Nanobody substitutions against an ATP synthase epsilon chain

Target, the ATP synthase epsilon chain from Alphaproteobacteria: MSETLVQFELVSPEQLLMSEEVEMVVVPGSEGDFGVLPGHSPTITTVRPGVIHIFTNGTISSRIFVAGGFSEVTSDRCTVLAEEALPVDKMDKAIVESDLQIAIDELNKTDEKTAKKLAENRVNIQRAKLAAINSPVYQ

Starting nanobody, numbered sequentially rather than by an antibody scheme: QVQLQESGGGLVQPGGSLRLSCAASGSTSKTDLQGWYRQAPGKQREPVAISANEDLTDYAEPVKGRFTISRDNAQNKVYLQMNSLKPEDTAVYYCWLKGDNSTTFSWGQGTQVTVSS

The two are predicted to dock like this:
């Protein structure tokens, strides 16, 4: 048993995307970022659009964008259920910029309150993707 | 941008205590995620402690019960109280900070802690 590592699992509706033992994970929780070490108190929280940072061997080994979802943490496991997830390194900036423009166009076309909120959310997701693509890993 | 500076390191005998301080300057928020890593000679850096909003803390197993992380948001400082120090705690200690709206981690330059008789 690894007492210095936590099992991180990332799941989308279609598949298990990642299952690794890691030293620390930082998750973009809706109430603020949080970090998970082995032995973390159990909790369930909502996840906002943003980047999950995976630490192994003393450095950030993975950055994974998630469009939102839920996180379930136990003493030896952190599971994130994400609606959309992909590695930041595999995101194509031109595609994200195109999707952002589509979302902005949809926002500008709609007057209906529910549809407007959905378009605003899509804009927020694409802007979060661009922020992730454009951000350095370390300062 | 956020800049971090650690202080409070030094030489201490086994069983002793030290309090590390990390001062943050620049654009900070009381909801920032902050923590400590350490690097012992010849080893990779490893996590030590995390402080999140509302007194949510987490600790690496080797330091649980001996180390305490705390925050003073009014002064933009985070602390690491280290008690019952052991020779294996000898390392350079680094503080770090990640803002809620940032995907970038800021790291301090480190402070040396040496536990030796």

All structures and outcomes here are computed predictions, not experimental measurements.

Round 1. The first substitutions are p.Asp58Asn/p.Asp100Val. In the nanobody's CDR2, Asp58 lies against target Leu37 and His40 and hydrogen-bonds to the Leu37 backbone. In CDR3, Asp100 hydrogen-bonds to the backbone of target Asp33, close to that residue's own negative charge, and uses its backbone to bond with target Arg48. The pair is predicted to strengthen binding and becomes the working design. Asn58 keeps the same contacts, while Val100 only grazes Asp33 and Arg48. Relief of repulsion between the aspartates is a plausible reason, although neither substitution is tested alone.

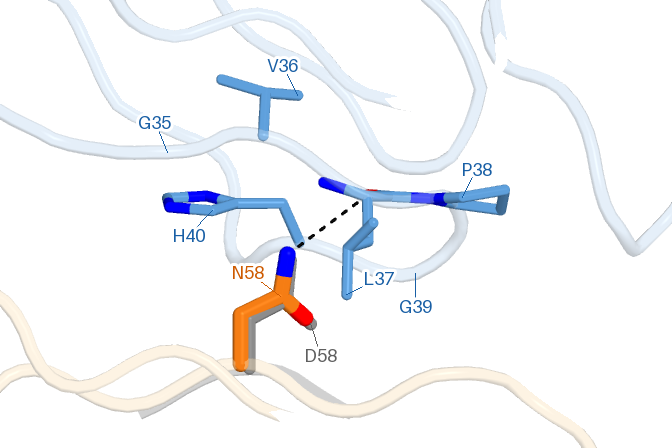
The p.Asp58Asn site beside target Leu37 and His40, with the old side chain gray, the new one orange and target residues blue. Only one of the repeated predictions is pictured each time, with dashes for its possible hydrogen bonds; the text goes by what most predictions agree on, which may be fewer bonds.

Round 2. The substitution p.Phe105Leu alters a CDR3 residue whose ring rests among target Val26, His53, Phe55, Ile60 and Tyr138, and whose backbone pairs with those of target Val137 and Gln139. The variant ranks far worse and is dropped. It cannot be placed reliably on the target, so its contacts are unknown. Leucine is hydrophobic too, but probably lacks the size and flat face to fill this largely nonpolar pocket.

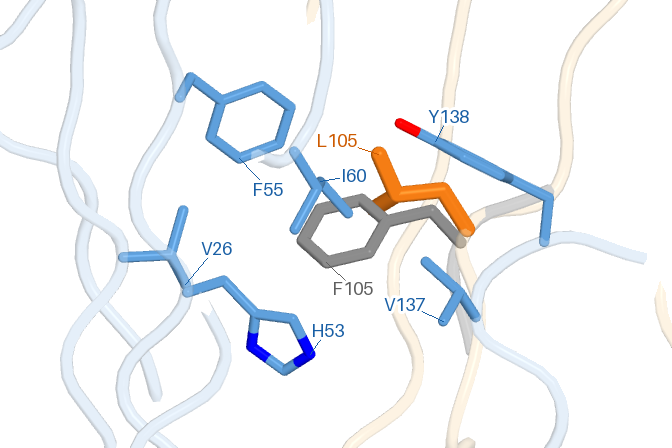
The p.Phe105Leu variant laid onto the earlier pose, among target Val26, His53, Phe55 and Ile60.

Round 3. Also in CDR3, p.Thr103Asn replaces a threonine that touches target Val51 and Ala132, hydrogen-bonds to target Ser135 and makes a backbone hydrogen bond to target His53. The modelled interaction gets stronger, and Asn103 joins Asn58 and Val100 in the working design. The asparagine retains the Val51 contact and the His53 bond but gives up Ala132 and Ser135. These contacts do not explain the gain.

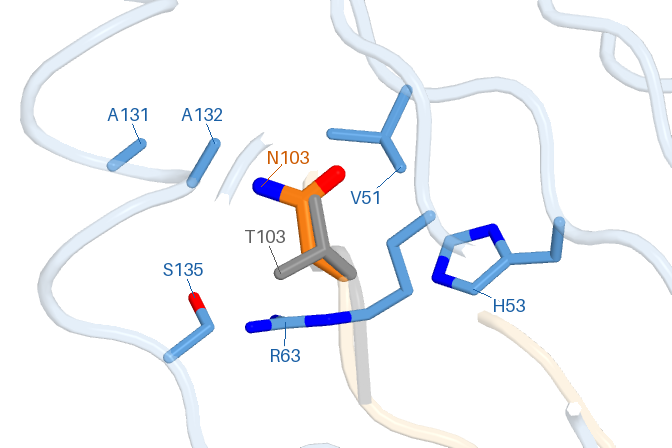
The p.Thr103Asn site with target Val51, His53, Ala132 and Ser135.

Round 4. In CDR1, p.Leu33Phe changes a leucine that sits against target Val26, Asp33 and Phe34. This is computed to be strongly unfavorable, and the working design keeps its leucine. No dependable binding geometry emerges. The site seems to have room for a branched aliphatic side chain but not for a larger, rigid ring.

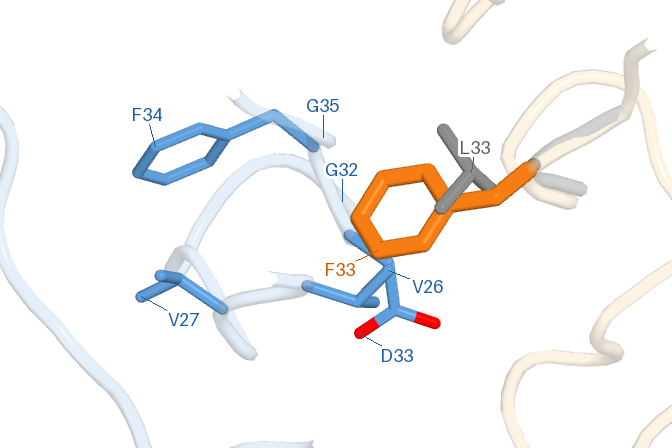
The p.Leu33Phe variant superposed on the earlier pose, near target Val26, Asp33 and Phe34.

Round 5. The combination p.Leu33Phe/p.Leu56Ser changes the same CDR1 leucine together with CDR2 Leu56, which only brushes target Phe34 and His40. It is predicted to weaken binding greatly, and neither substitution is kept. The placement is again uncertain. Phe33 is enough to cause such a loss, so the round shows only that Ser56 does not rescue it.

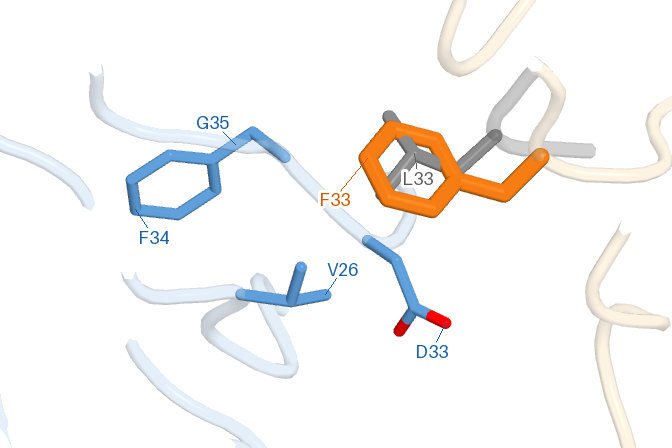
The p.Leu33Phe site with target Val26, Asp33, Phe34 and Gly35.

Round 6. Next comes p.Ala52Val/p.Lys98Tyr. Ala52, in CDR2, makes marginal contact with target Asp33. Lys98, in CDR3, lies along that aspartate and forms a salt bridge with it, though it is also near the positive charge of target Arg48. The pair ranks much worse and is discarded. The prediction settles on no trustworthy arrangement. Tyrosine cannot supply the salt bridge, which makes it the likelier cause, but this round cannot separate the substitutions.

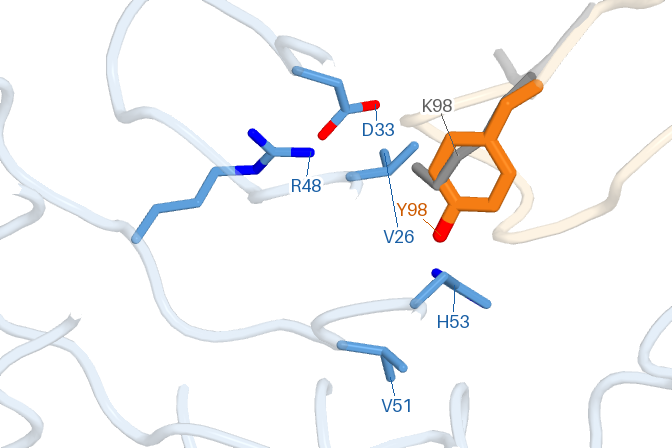
The p.Lys98Tyr site, with the variant laid onto the earlier pose beside target Asp33 and Arg48.

Round 7. Here p.Lys98Tyr is made alone, replacing the lysine paired with target Asp33. The modelled interaction gets much weaker, so Lys98 stays. With no reliable placement even when Ala52 is intact, the tyrosine is sufficient for the loss. The salt bridge apparently outweighs any repulsion from target Arg48, though the ring's bulk may also be hard to accommodate.

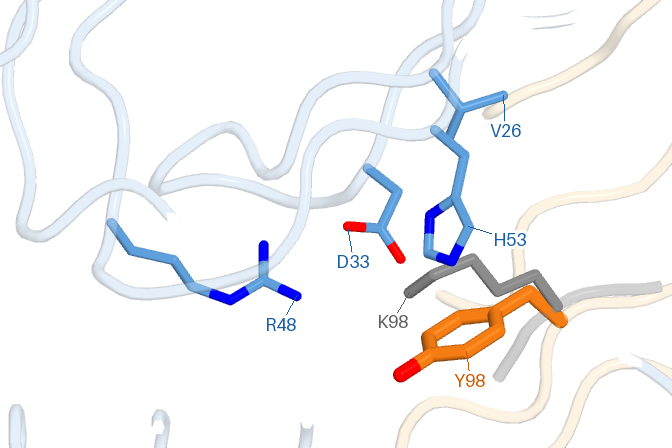
An overlay of p.Lys98Tyr on the earlier pose, showing target Val26, Asp33, Arg48 and His53.

Round 8. The substitution p.Phe105Leu returns, now in a design carrying Asn103. The phenylalanine still occupies the pocket around target Val26, His53, Phe55, Ile60 and Tyr138. The change is computed to be highly unfavorable and is not adopted. As in round 2, the complex is poorly defined, suggesting that the nearby asparagine does not lessen the need for the ring.

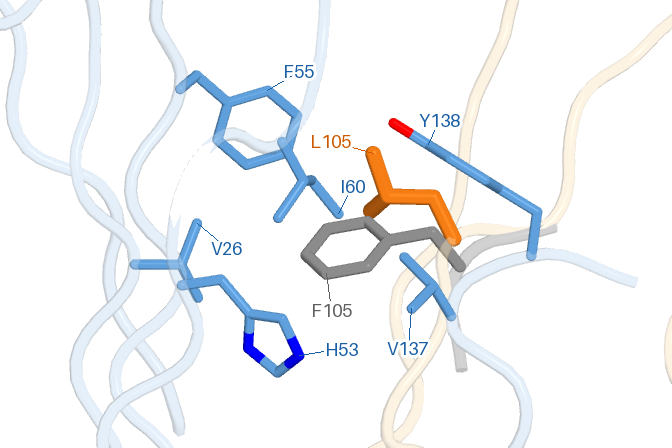
The p.Phe105Leu variant superposed on the earlier pose, with target His53, Phe55, Ile60 and Tyr138.

Round 9. With p.Lys98Tyr/p.Phe105Leu, both the CDR3 lysine bridging to target Asp33 and the ring beside target His53 and Phe55 are replaced. The variant ranks far below the working design and is set aside. It has no credible docked position, in line with each substitution alone. A new aromatic at nanobody position 98 evidently does not make up for the one removed at 105.

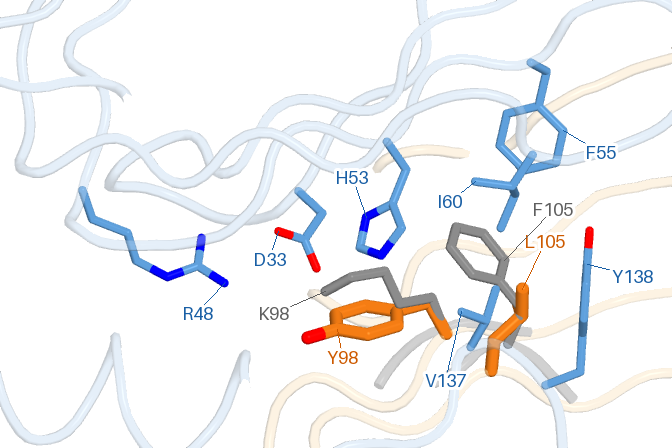
The p.Lys98Tyr/p.Phe105Leu variant laid onto the earlier pose, with target Asp33, Arg48, His53 and Phe55.

Round 10. On its own, p.Ala52Val enlarges the CDR2 alanine that just reaches target Asp33. It is predicted to weaken binding, and the alanine is retained. Val52 now contacts target Phe34, and nanobody Asn103 gains a hydrogen bond to the backbone of target Ala131. Added contacts therefore need not mean a better design. The branched side chain may crowd this spot and shift the fit.

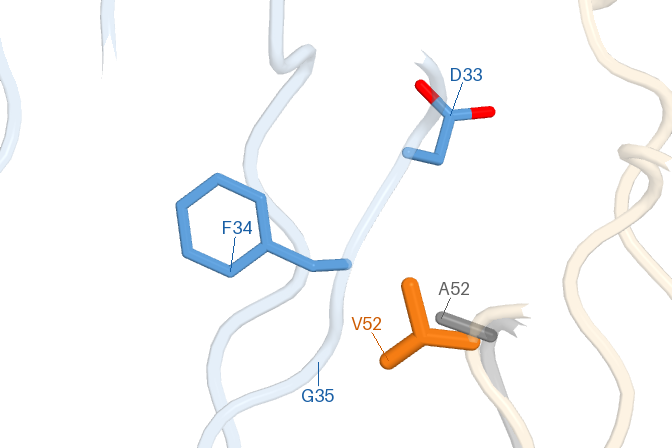
The p.Ala52Val site next to target Asp33, Phe34 and Gly35.

Round 11. The pair p.Ala52Val/p.Phe105Leu changes the alanine at the edge of target Asp33 and the phenylalanine in the pocket by target Phe55 and Ile60. The modelled interaction becomes far weaker, and the pair is dropped. The nanobody's position is unresolved. Since Val52 alone still gives a defined complex and Leu105 alone does not, the missing ring probably accounts for most of the loss.

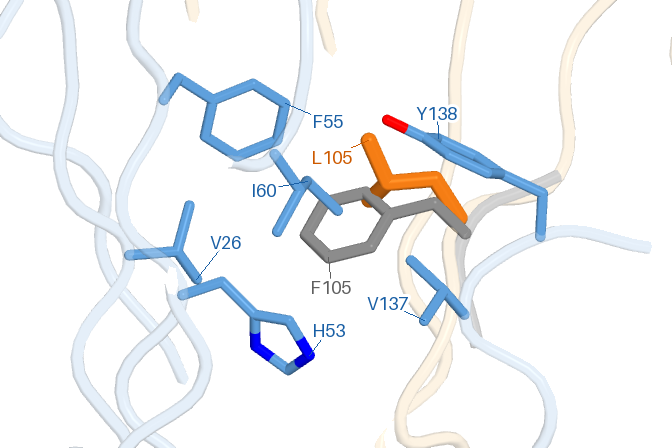
The p.Phe105Leu site, with the variant overlaid on the earlier pose near target Val26, Phe55 and Ile60.

Round 12. In p.Gln34Met/p.Lys98Tyr, the nanobody's CDR1 Gln34 has no consistent contact with the target, whereas Lys98 holds the salt bridge to target Asp33. The result is computed to be very unfavorable, leaving the working design unchanged. No convincing complex is found, as with Tyr98 alone. Methionine offers no rescue, and its own effect remains unknown.

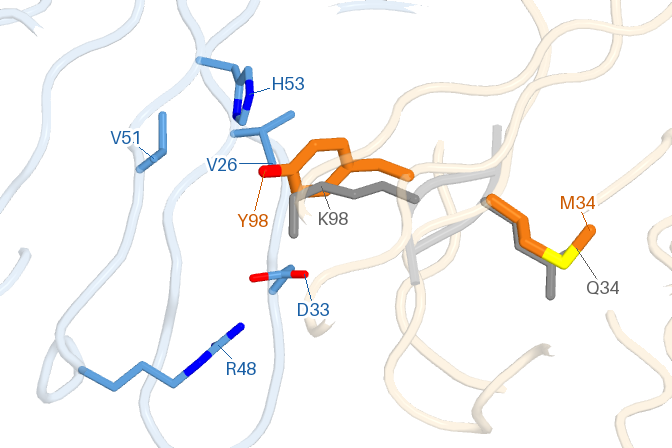
The p.Gln34Met/p.Lys98Tyr variant laid onto the earlier pose, with target Val26, Asp33 and Arg48.

Round 13. Both substitutions in p.Ala52Val/p.Asn58Ser fall in CDR2. Ala52 skims target Asp33, while Asn58 touches target Leu37 and His40 and hydrogen-bonds to the Leu37 backbone. This variant ranks far worse and is not carried forward. Its binding mode is uncertain, a more severe result than with Val52 alone. Serine may be too short to make the contacts that aspartate and asparagine both manage, though it is seen only alongside the valine.

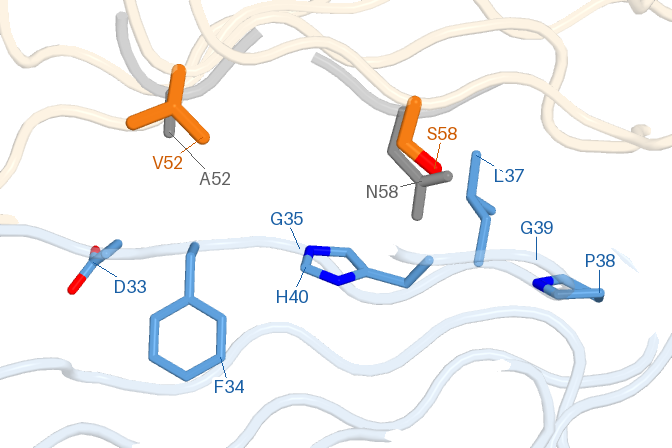
The p.Ala52Val/p.Asn58Ser sites with target Asp33, Phe34, Leu37 and His40.

Round 14. The substitution p.Phe105His puts a different ring where phenylalanine meets target Val26, His53, Phe55, Ile60 and Tyr138. It is predicted to weaken binding sharply, so Phe105 remains. The variant cannot be docked with confidence. Histidine is aromatic but smaller and more polar. Taken with the leucine results, this suggests that the pocket needs a side chain that is both large and nonpolar.

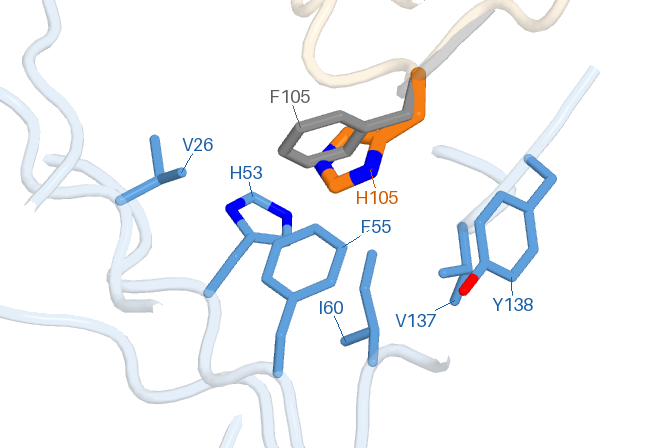
An overlay of p.Phe105His on the earlier pose, among target Val26, His53, Phe55 and Ile60.

Round 15. The next pair is p.Ile50Gly/p.Val100Tyr. CDR2 Ile50 covers target Met24, Gly35 and Leu37, and in the working design CDR3 Val100 makes a backbone hydrogen bond to target Arg48. The modelled interaction gets much weaker, and neither change is kept. Gly50 has only a faint contact with Leu37, while Tyr100 keeps the backbone bond and leans against target Gly32 and Arg48. Elsewhere, nanobody Lys64 gains a hydrogen bond to the backbone of target Gly39, and nanobody Asn103 loses target Val51. Uncovering the hydrophobic patch is a likely cost, but the tyrosine's share cannot be separated.

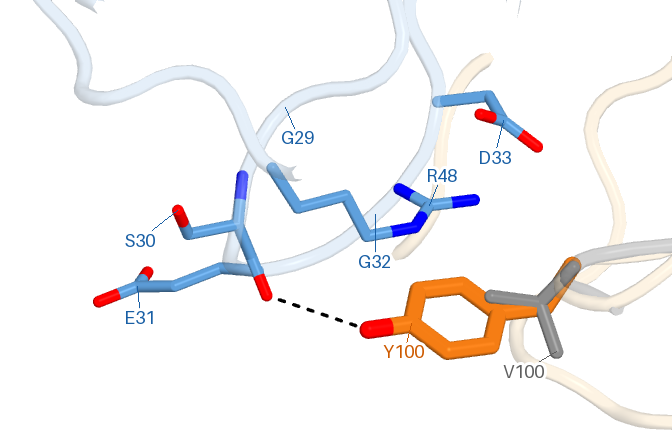
The p.Val100Tyr site beside target Gly32, Asp33 and Arg48.

Round 16. With p.Ile50Arg/p.Gly99Ser, the isoleucine over target Met24, Gly35 and Leu37 changes along with CDR3 Gly99, which has only slight contact with target Asp33. The pair is computed to be strongly unfavorable and is discarded. Its placement is too uncertain to give contacts. A long, charged arginine would suit this nonpolar patch poorly, although losing glycine could also restrict the shape of CDR3.

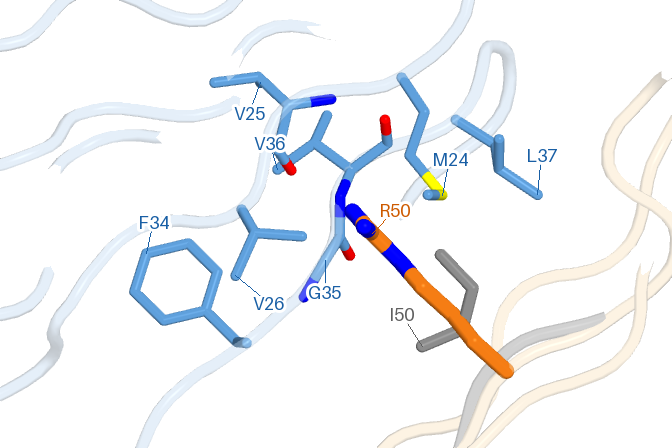
The p.Ile50Arg site, with the variant superposed on the earlier pose near target Met24, Gly35 and Leu37.

Round 17. In p.Thr31Trp/p.Ala52Thr, CDR1 Thr31 makes no lasting contact with the target, and CDR2 Ala52 lightly touches target Asp33. The variant ranks worse, and the working design stands. Trp31 finds no stable partner either, while Thr52 contacts target Phe34. Nanobody Asp32 now lies near the like charge of target Asp33, Lys98 loses its close packing with that aspartate, and Val100 loses its bond to target Arg48. Threonine is branched like valine and may crowd the site similarly, but the tryptophan could contribute too.

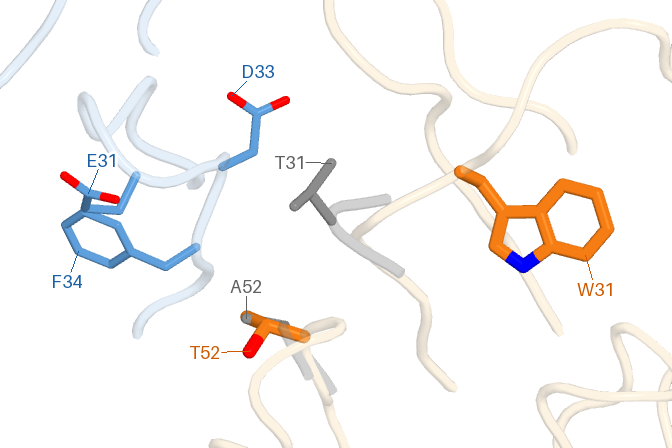
The p.Thr31Trp/p.Ala52Thr sites with target Glu31, Asp33 and Phe34.

Round 18. The substitution p.Leu33Asp replaces the CDR1 leucine nestled against target Val26, Asp33 and Phe34. It is predicted to weaken binding severely and is not kept. No reliable complex results. Aspartate would take away hydrophobic contact and set a negative charge beside the target's own Asp33. Together with the phenylalanine result, this suggests that the position is sensitive to both polarity and size.

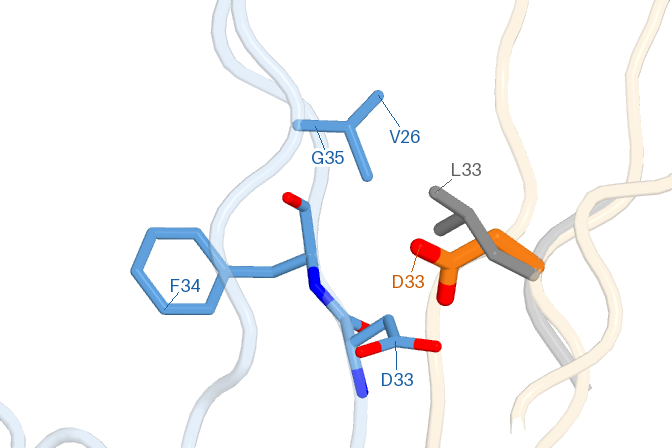
The p.Leu33Asp variant laid onto the earlier pose, beside target Val26, Asp33 and Phe34.

The best design overall is the working design from round 3, carrying p.Asp58Asn/p.Asp100Val/p.Thr103Asn. It ranks far better than the starting nanobody, and its predicted interface is moderately confident.

Final nanobody: QVQLQESGGGLVQPGGSLRLSCAASGSTSKTDLQGWYRQAPGKQREPVAISANEDLTNYAEPVKGRFTISRDNAQNKVYLQMNSLKPEDTAVYYCWLKGVNSNTFSWGQGTQVTVSS

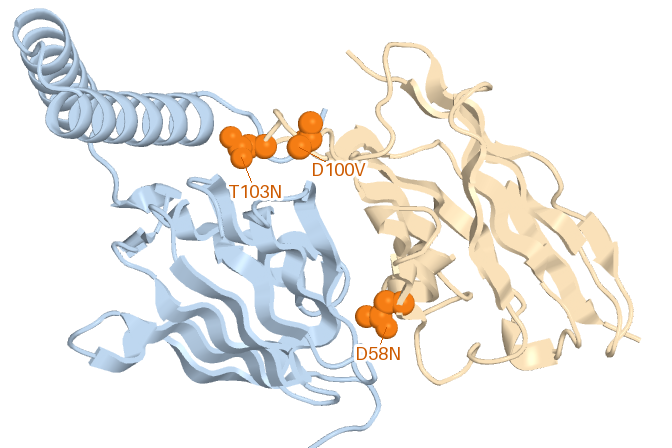
The whole final complex, with the target pale blue, the nanobody pale orange and the side chains that differ from the start as orange spheres.

Against this target, the predictions favor a nanobody that keeps Phe105 in the pocket around target His53, Phe55 and Ile60, Leu33 against target Val26 and Phe34, and the positive Lys98 paired with target Asp33. These have the clearest support, since every single substitution tried at them ranks far worse. A hydrophobic Ile50 over target Met24 and Leu37 also appears important, though it is only changed in pairs. The modelled interface further includes nanobody Tyr37 by target Glu23 and Met24, and nanobody residues 104 to 107 along the target's C-terminal tail, where only position 105 is tested.

Around these anchors, the predictions favor a small alanine at nanobody position 52, asparagine at 103 and, as a pair, Asn58 reaching the target's Leu37 backbone with an uncharged Val100. They disfavor a smaller or more polar side chain at 105, a ring or acid at 33, tyrosine in place of the lysine at 98 and branching at 52. Extra negative charge near target Asp33 also looks best avoided.